# Substitutions in a nanobody designed against PhnA

The target was the PhnA protein from Myxococcia.

Target sequence: MAKGKDKHNAYQNALQLLGKDLARRAKSKCELSGTPGTLRIFDLEGFGTEPSLDHTLMVCPEVAAHLEHKGLKGAALHYLETAVWSELPVIRRAAVRILEAVDEPWAREAIDNAKMMDANTAEDDEVY

Starting nanobody, numbered sequentially along the chain: QVQLQESGGGLVQAGGSLRLSCAVSGSVSNIFLMGWYRQAPGKQREFVASINIDGSTNYRDSVKGRFTISRDNAKNTVYLQMNSLKPEDTAVYYCNAQSWGSGGPLDPSEYWGQGTQVTVSS

Modelled complex:
Amino acid sequence: MAKGKDKHNAYQNALQLLGKDLARRAKSKCELSGTPGTLRIFDLEGFGTEPSLDHTLMVCPEVAAHLEHKGLKGAALHYLETAVWSELPVIRRAAVRILEAVDEPWAREAIDNAKMMDANTAEDDEVY
Amino acid sequence: QVQLQESGGGLVQAGGSLRLSCAVSGSVSNIFLMGWYRQAPGKQREFVASINIDGSTNYRDSVKGRFTISRDNAKNTVYLQMNSLKPEDTAVYYCNAQSWGSGGPLDPSEYWGQGTQVTVSS
Repeated sequence: MAKGKDKHNAYQNALQLLGKDLARRAKSKCELSGTPGTLRIFDLEGFGTEPSLDHTLMVCPEVAAHLEHKGLKGAALHYLETAVWSELPVIRRAAVRILEAVDEPWAREAIDNAKMMDANTAEDDEVY
Repeated sequence: QVQLQESGGGLVQAGGSLRLSCAVSGSVSNIFLMGWYRQAPGKQREFVASINIDGSTNYRDSVKGRFTISRDNAKNTVYLQMNSLKPEDTAVYYCNAQSWGSGGPLDPSEYWGQGTQVTVSS
């Protein structure tokens, strides 16, 4: 009702304030596929969580559809094999979200690679 | 609204150079990405180059090393310097801008210029 509309407006405003930082990190390319062109913001945690660089990313429309589990045709998904090795946890997390809908041996292997990369990144943080 | 106005197209011999300009006016504060696309007759429009708000750039592989995108923030103008032009570069070149706002932050607005013809003769 009215509270839901106010929260939605605040969420949209917070995403716009993040837009410059996201564009800077993405360097004019889809953060999952590397495809230049039209981009949009995708929030992995969605409505109700304060937007941040830790769970938002810039993606092309095709990858945004993949994140919603649409258009999951094998040839269009090859970028996921690289994305799971990203230094950025948000990119690995987004890749896994797509891979979980694919249910094929290569996708399970890619998820395992993301988990390995998650573990390596956590150890690096603890070295301090 | 954002308005884009291209200029600088024309006829040039192979090996020559042209500089395209895209003057930006209107509600420019929310633009986060500018770029150039091109379309030859009977072909789909294709990406040529883009420039981010932090100045980082991307290029189509076939133009890397020959084309340079740049921006003059004081003039709200984006340029495409095209060197070593080939007949294959013949196309209508379109300026593009993406901004936050009218479609919400999840669907940024796109704006297109009307295009400028570049013709490269043998």

All structures and outcomes described here were computed, and none has been tested experimentally.

## Asn52→Ile/Gly104→His

The Asn52→Ile/Gly104→His mutant ranked worse than the starting design, which remained the current lead. In the binder's CDR2, Asn52 had rested against target Ala23 and Ser28 and hydrogen-bonded to the Ala23 backbone, whereas Gly104 in CDR3 had no stable partner. An isoleucine side chain cannot form that bond, a plausible cost, although the mutant could not be placed reliably on the target.

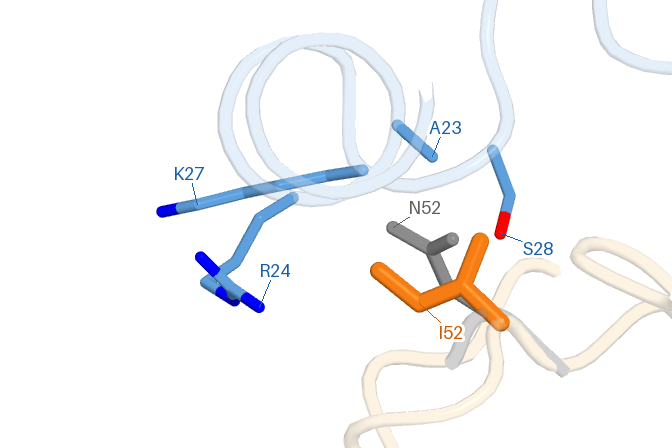
Asn52→Ile, overlaid on the earlier pose, with the old side chain in gray, the new one in orange and target Ala23, Arg24, Lys27 and Ser28 in blue. Throughout, dashed lines are the polar contacts of just the one model drawn; the text counts only contacts that most of the models share.

## Phe32→Leu/Pro108→Thr

Predicted binding was reduced by Phe32→Leu/Pro108→Thr. Phe32 in CDR1 had lain against target Ala23 and Met58, and Pro108 in CDR3 against target Arg40. The mutant's binding mode was uncertain. Leucine may have covered the nonpolar patch less fully, or removing the proline may have loosened CDR3.

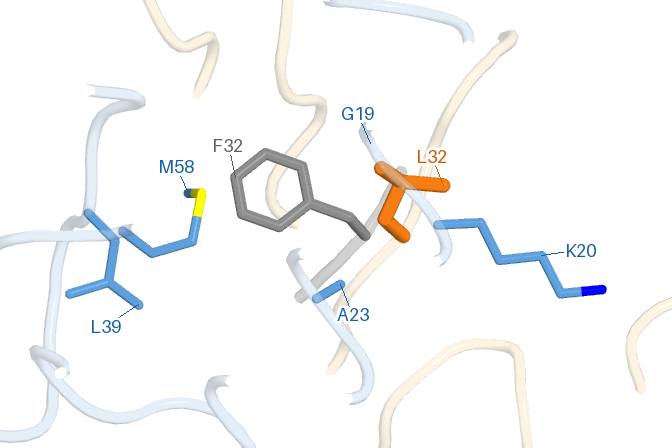
Phe32→Leu with target Gly19, Lys20, Ala23, Leu39 and Met58.

## Ser56→Asp/Pro105→Ser

Ser56→Asp/Pro105→Ser scored far above the starting design and became the current lead. In CDR2, Asp56 only grazed target Lys27 and Ser28, as the serine had, while Ser105 in CDR3 kept little of the proline's contact with target Leu15. Binder Asp54 gained a salt bridge to target Arg24, but the hydrogen bonds from Asn52 to target Ala23 and from Glu110 to target Thr38 disappeared, as did Ile53's contact with Ala23. Added negative charge may have suited this basic stretch of the target, though the contacts did not clearly explain so large a gain.

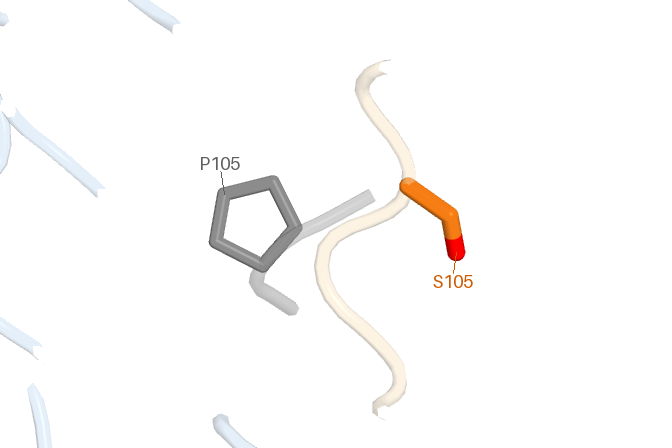
Pro105→Ser, with the previous binder overlaid on the new pose.

## Ser50→Ala/Gly101→His

The Ser50→Ala/Gly101→His pair was computed to be strongly unfavorable. Ser50 in CDR2 and Gly101 in CDR3 had made only marginal contact with target Ser28 and Gln16, respectively, and the mutant gave no dependable complex. Such slight contacts did not account for the loss, although glycine's flexibility may have mattered to the loop.

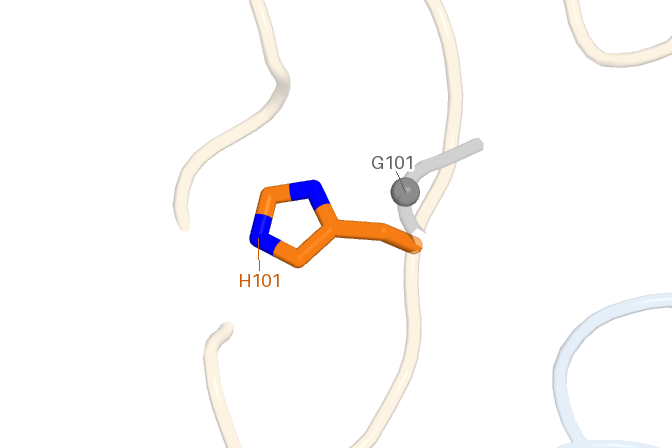
Gly101→His, with the mutant overlaid on the earlier pose.

## Leu106→His/Glu110→Tyr

The CDR3 mutant Leu106→His/Glu110→Tyr scored below the current lead. Leu106 had contacted target Leu15 and Phe47, and histidine kept only the latter. Tyr110 retained the glutamate's contact with target Thr38 and also reached Leu39, hydrogen-bonding to its backbone. Elsewhere, binder Trp112 met target Thr38, while binder Trp100 left target Met58. The lost hydrophobic contacts may have outweighed the additions.

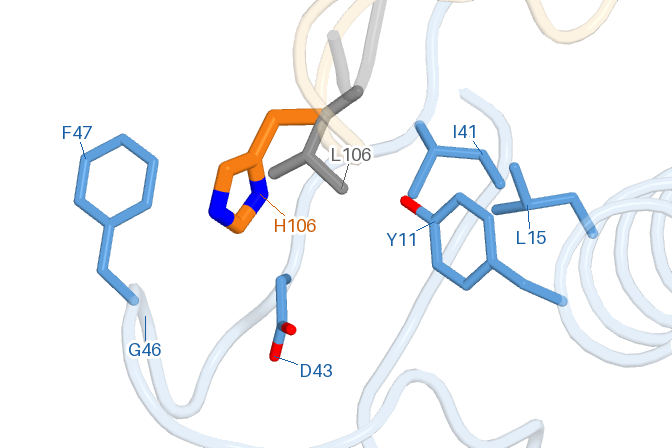
Leu106→His among target Tyr11, Leu15, Ile41, Asp43 and Phe47.

## Asp56→Ser/Gly104→Gln

Asp56→Ser/Gly104→Gln was predicted to diminish binding greatly. Binder Asp56 had been only loosely associated with target Lys27 and Ser28, and Gly104 with target His8 and Gln12. No trustworthy pose emerged for the mutant. The result was consistent with a useful charge at position 56, but the simultaneous loss of a CDR3 glycine prevented a firm assignment.

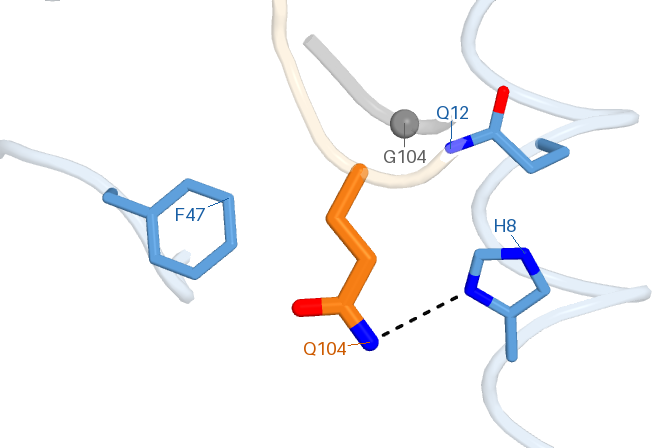
Gly104→Gln with target His8, Gln12 and Phe47.

## Phe32→Ser/Asp54→Tyr

With Phe32→Ser/Asp54→Tyr, the nanobody ranked far worse. Ser32 lost the ring's contacts with target Ala23 and Met58. Tyr54 lay against target Lys20 and Arg24 and hydrogen-bonded to the Lys20 backbone, but could not preserve the salt bridge to Arg24. Target Leu39 exchanged binder Leu33 for Trp100, while Asp107 gained a salt bridge to target Arg40 and Glu110 a hydrogen bond to target Thr38. These gains apparently could not offset removing both an aromatic contact and a charge pair.

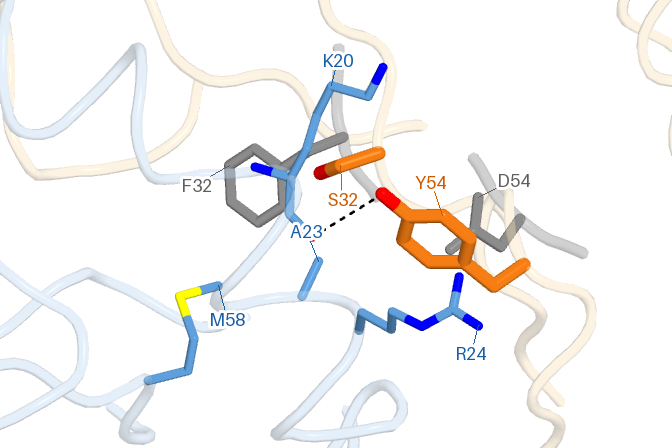
Asp54→Tyr and Phe32→Ser with target Lys20, Arg24, Ala23 and Met58.

## Asn58→Phe/Glu110→Val

Predicted binding was sharply reduced for Asn58→Phe/Glu110→Val. Asn58 in CDR2 had hydrogen-bonded to the target backbone at Lys27 and Ser28 while resting against Lys29 and Pro36, and binder Glu110 had contacted target Thr38. The mutant's placement was unresolved. Phenylalanine is bulkier and lacks the amide needed for those bonds, a likely liability, although valine may also have contributed.

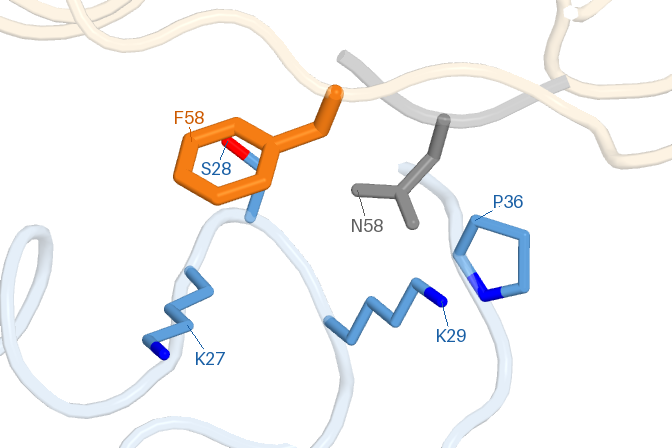
Asn58→Phe beside target Lys27, Ser28, Lys29 and Pro36.

## Asn30→Asp/Ser50→Asn

Asn30→Asp/Ser50→Asn was predicted to boost binding, and both substitutions entered the current lead. Where Ser50 had scarcely reached target Ser28, the longer Asn50 formed a hydrogen bond to its backbone. In CDR1, position 30 exchanged a faint contact with target Gln16 for one with Lys20. The new bond offered the simplest explanation, but attraction between aspartate and lysine could also have helped.

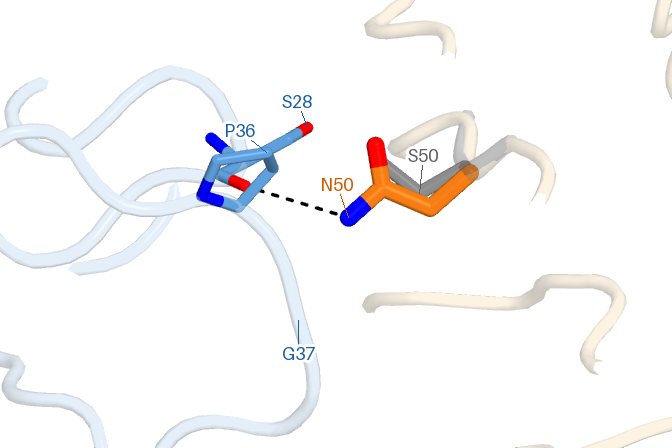
Ser50→Asn with target Ser28, Pro36 and Gly37.

## Ile53→Asp/Gly101→Phe

The Ile53→Asp/Gly101→Phe mutant scored far below the current lead. Ile53 in CDR2 had only brushed target Arg24, whereas Asp53 formed a salt bridge with target Lys20, and binder Glu110 gained a hydrogen bond to target Thr38. Phe101 lost the glycine's slight contact with target Gln12 and found no stable partner. The contacts did not explain the decline, although an unpartnered aromatic ring replacing a flexible glycine may have disturbed CDR3.

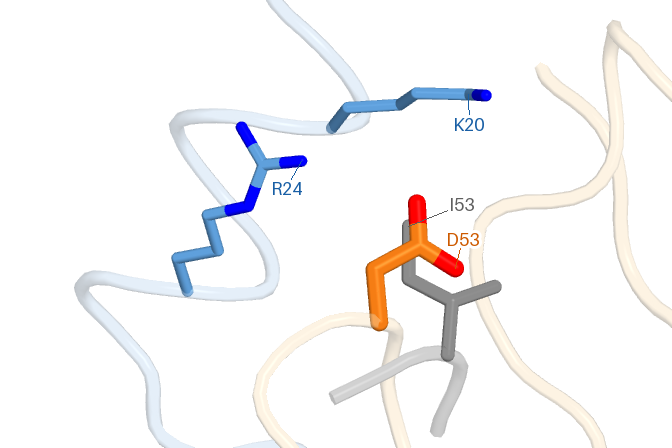
Ile53→Asp with target Lys20 and Arg24.

## Phe32→Tyr/Leu106→Phe

Phe32→Tyr/Leu106→Phe was computed to be highly unfavorable. Binder Tyr32 kept the contacts with target Ala23 and Met58, while position 106 moved from target Phe47 to Leu15. These modest changes left the size of the loss unexplained. Either enlarged side chain may have fitted its surroundings less well.

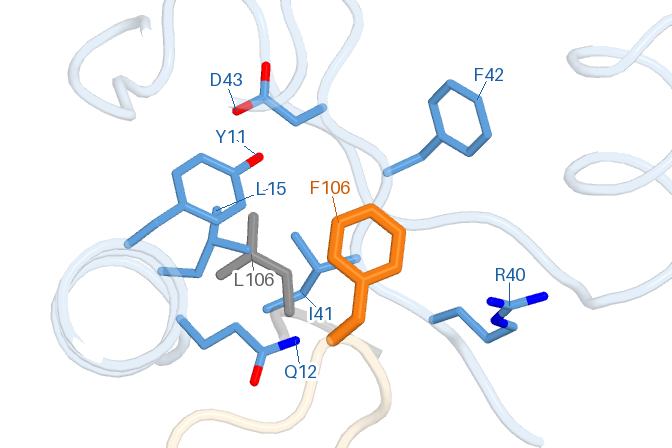
Leu106→Phe among target Tyr11, Gln12, Leu15, Arg40, Ile41, Phe42 and Asp43.

## Asn58→Lys/Ser102→His

Asn58→Lys/Ser102→His ranked far worse than the current lead. Ser102 in CDR3 had lacked a persistent target contact, whereas Asn58 had bonded to the backbone of target Lys27 and Ser28. The mutant complex was too uncertain to interpret. Lysine removed the amide and introduced positive charge near target Lys27 and Lys29, making position 58 the more likely source of the loss.

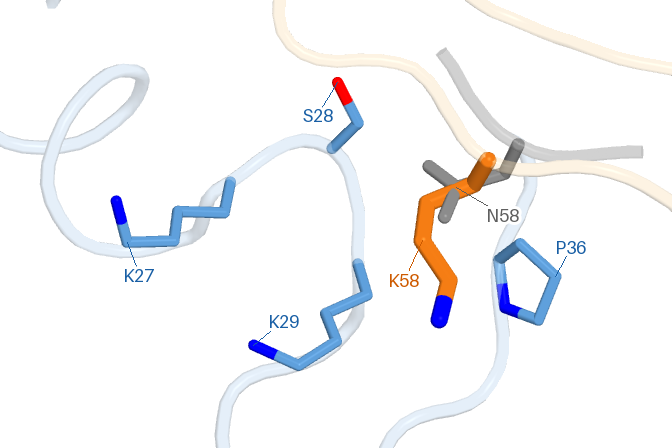
Asn58→Lys beside target Lys27, Ser28, Lys29 and Pro36.

## Asn50→Leu/Gly103→Gln

A large reduction in predicted binding followed Asn50→Leu/Gly103→Gln. Leu50 contacted target Pro36 and Gly37 instead of bonding to the Ser28 backbone, and position 103 in CDR3 shifted its glancing contact from target His8 to Gln16. Binder Asn52 lost a hydrogen bond to Ser28, and framework Phe47 lost contact with Gly37. New hydrogen bonds joined the backbones of Leu106 and target Ile41, and linked Glu110 to target Thr38. They seemingly did not compensate for the weakened polar network around Ser28.

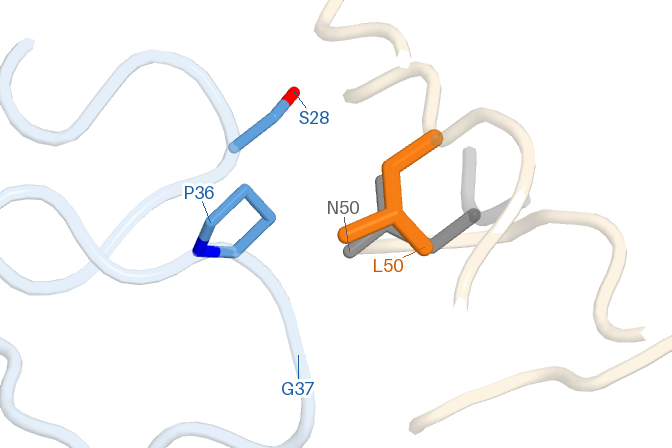
Asn50→Leu with target Ser28, Pro36 and Gly37.

## Asp30→Gln/Trp100→Ser

Asp30→Gln/Trp100→Ser was predicted to diminish binding. Position 30 stayed at the fringe of target Lys20. Trp100 in CDR3 had covered target Gly19, Ile41 and Met58, whereas serine contacted Gln16 and hydrogen-bonded to its backbone. Binder Ser29 gained a backbone hydrogen bond to target Lys20, and Phe32 extended onto Gly19 and Lys20. Serine was probably too small and polar for the patch that tryptophan vacated, though the lost charge at position 30 may also have counted.

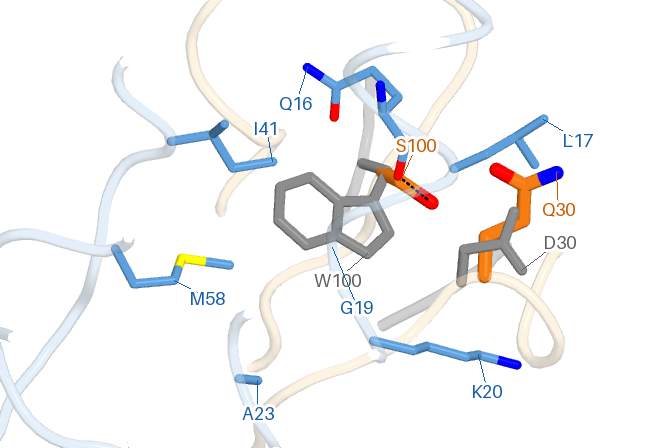
Trp100→Ser and Asp30→Gln with target Gln16, Gly19, Lys20, Ile41 and Met58.

## Ser102→Pro/Gly103→Asp

Predicted binding was essentially unchanged by Ser102→Pro/Gly103→Asp, and the pair was not carried forward. Neither serine nor proline at binder position 102 engaged the target consistently, and position 103 traded a marginal contact with target His8 for one with Gln12. This part of CDR3 appeared tolerant, although opposing effects could have cancelled.

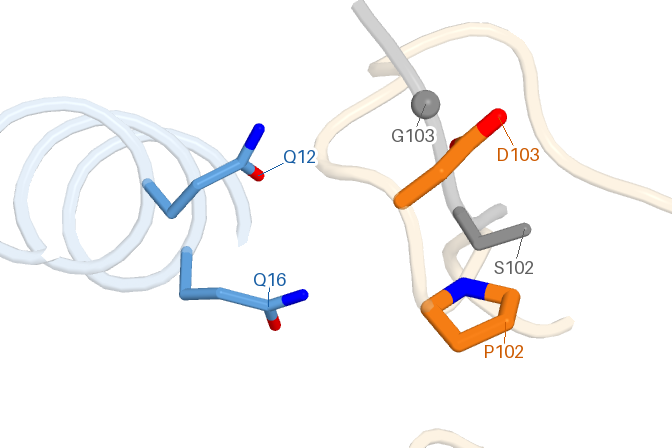
Gly103→Asp and Ser102→Pro with target Gln12 and Gln16.

## Leu33→Ile/Asn50→Ser

The Leu33→Ile/Asn50→Ser mutant scored far below the current lead. In CDR1, Ile33 kept the leucine's contact with target Ser28 but lost Leu39, and Ser50 no longer bonded to the Ser28 backbone. Binder Ile53 gained contact with target Lys20, and Glu110 a hydrogen bond to target Thr38. Both substitutions preserved general chemical character, which suggested that side-chain shape and reach mattered here.

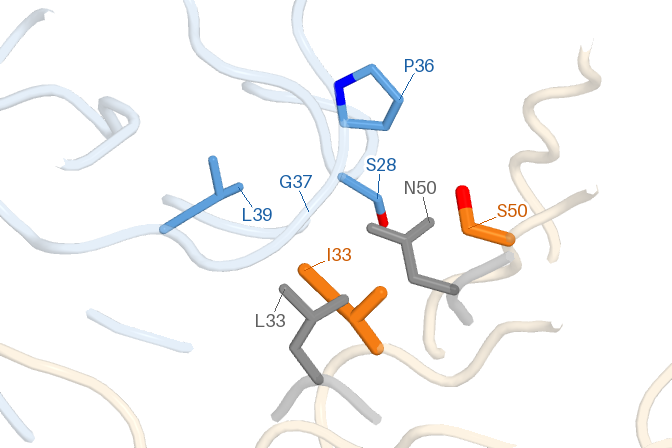
Leu33→Ile and Asn50→Ser with target Ser28, Pro36, Gly37 and Leu39.

## Phe32→Tyr/Leu33→Phe

The CDR1 pair Phe32→Tyr/Leu33→Phe was computed to be unfavorable. Tyr32 kept target Ala23 but left Met58 for Gly19, Lys20 and a hydrogen bond to the Gln16 backbone. Phe33 added target Ala23 and Met58 to the existing Ser28 and Leu39 contacts. Binder Asn52 now bonded to Ser28 through its backbone instead of its side chain, Trp100 lost target Gly19, and Glu110 bonded to target Thr38. The larger residues may have displaced their neighbors from better arrangements.

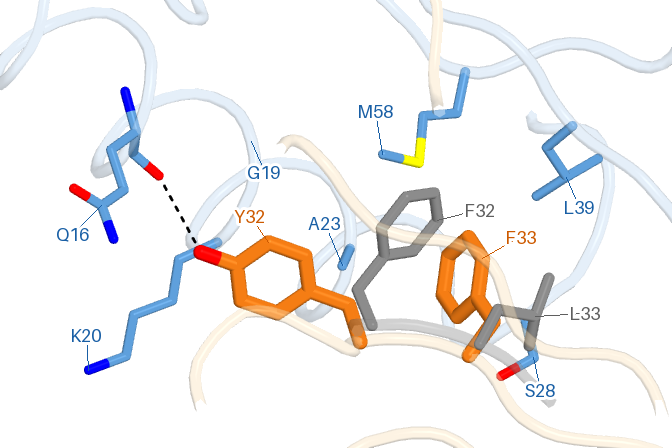
Leu33→Phe and Phe32→Tyr with target Gln16, Gly19, Lys20, Ala23, Ser28, Leu39 and Met58.

## Trp100→Leu/Ser102→Pro

Predicted binding was improved by Trp100→Leu/Ser102→Pro, which became the current lead. Leu100 retained target Gly19 and Ile41 and exchanged Met58 for Leu15. Previously unengaged, position 102 formed a hydrogen bond through its backbone to target Gln12. Binder Phe32 spread onto target Gly19 and Lys20, and the Ser29 backbone bonded to Lys20. Those CDR1 gains had also accompanied Ser100, so leucine may have made similar room while preserving hydrophobic contact. Pro102 had earlier appeared in a neutral pair, but neither substitution was tested alone.

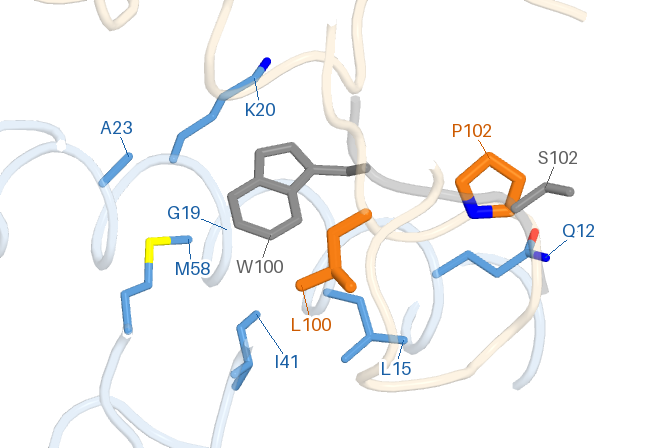
Trp100→Leu and Ser102→Pro with target Gln12, Leu15, Gly19, Lys20, Ile41 and Met58.

## The resulting design

The best design overall carried Asn30→Asp/Ser50→Asn/Ser56→Asp/Trp100→Leu/Ser102→Pro/Pro105→Ser. It ranked far better than the starting nanobody, and its interface was predicted with confidence.

Final sequence: QVQLQESGGGLVQAGGSLRLSCAVSGSVSDIFLMGWYRQAPGKQREFVANINIDGDTNYRDSVKGRFTISRDNAKNTVYLQMNSLKPEDTAVYYCNAQSLGPGGSLDPSEYWGQGTQVTVSS

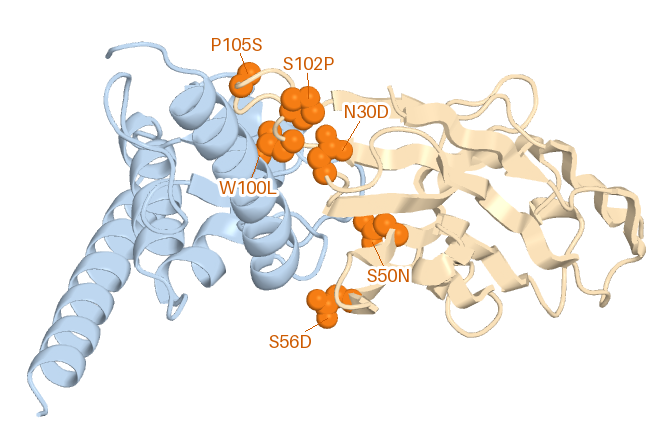
The final complex, with the target in pale blue, the binder in pale orange and side chains that differ from the start as orange spheres.

## What the predictions favored against PhnA

Because substitutions came in pairs, the preferences at individual positions remained inferences. Along the target's Lys27–Lys29 loop, the predictions favored compact amides: binder Asn50, Asn52 and Asn58 all hydrogen-bonded to Ser28 or its neighbors, largely through the target backbone. Acidic residues complemented the nearby positive charges, with Asp54 paired to target Arg24 and, in the final complex, Asp56 to target Lys27.

The nonpolar surface favored well-fitted hydrophobic side chains: phenylalanine at binder position 32 over target Ala23 and Met58, leucine at 33 against Leu39, and leucine at 100 against Leu15, Gly19 and Ile41. Framework Tyr37 and Phe47, with Gln98 and Glu110, held the target's Pro36–Leu39 loop. Binder Leu106 finally lay against target Asp43 and Pro51, and Pro108 against target Ile41.

The predictions disfavored mutants that replaced the three asparagines, put serine at 32 or 100, enlarged 32, 33 or 106, or removed Gly101 or Gly104. An added salt bridge or hydrogen bond was often not enough to rescue such mutants. The favored designs kept the hydrogen-bonding amides and the hydrophobic fit together.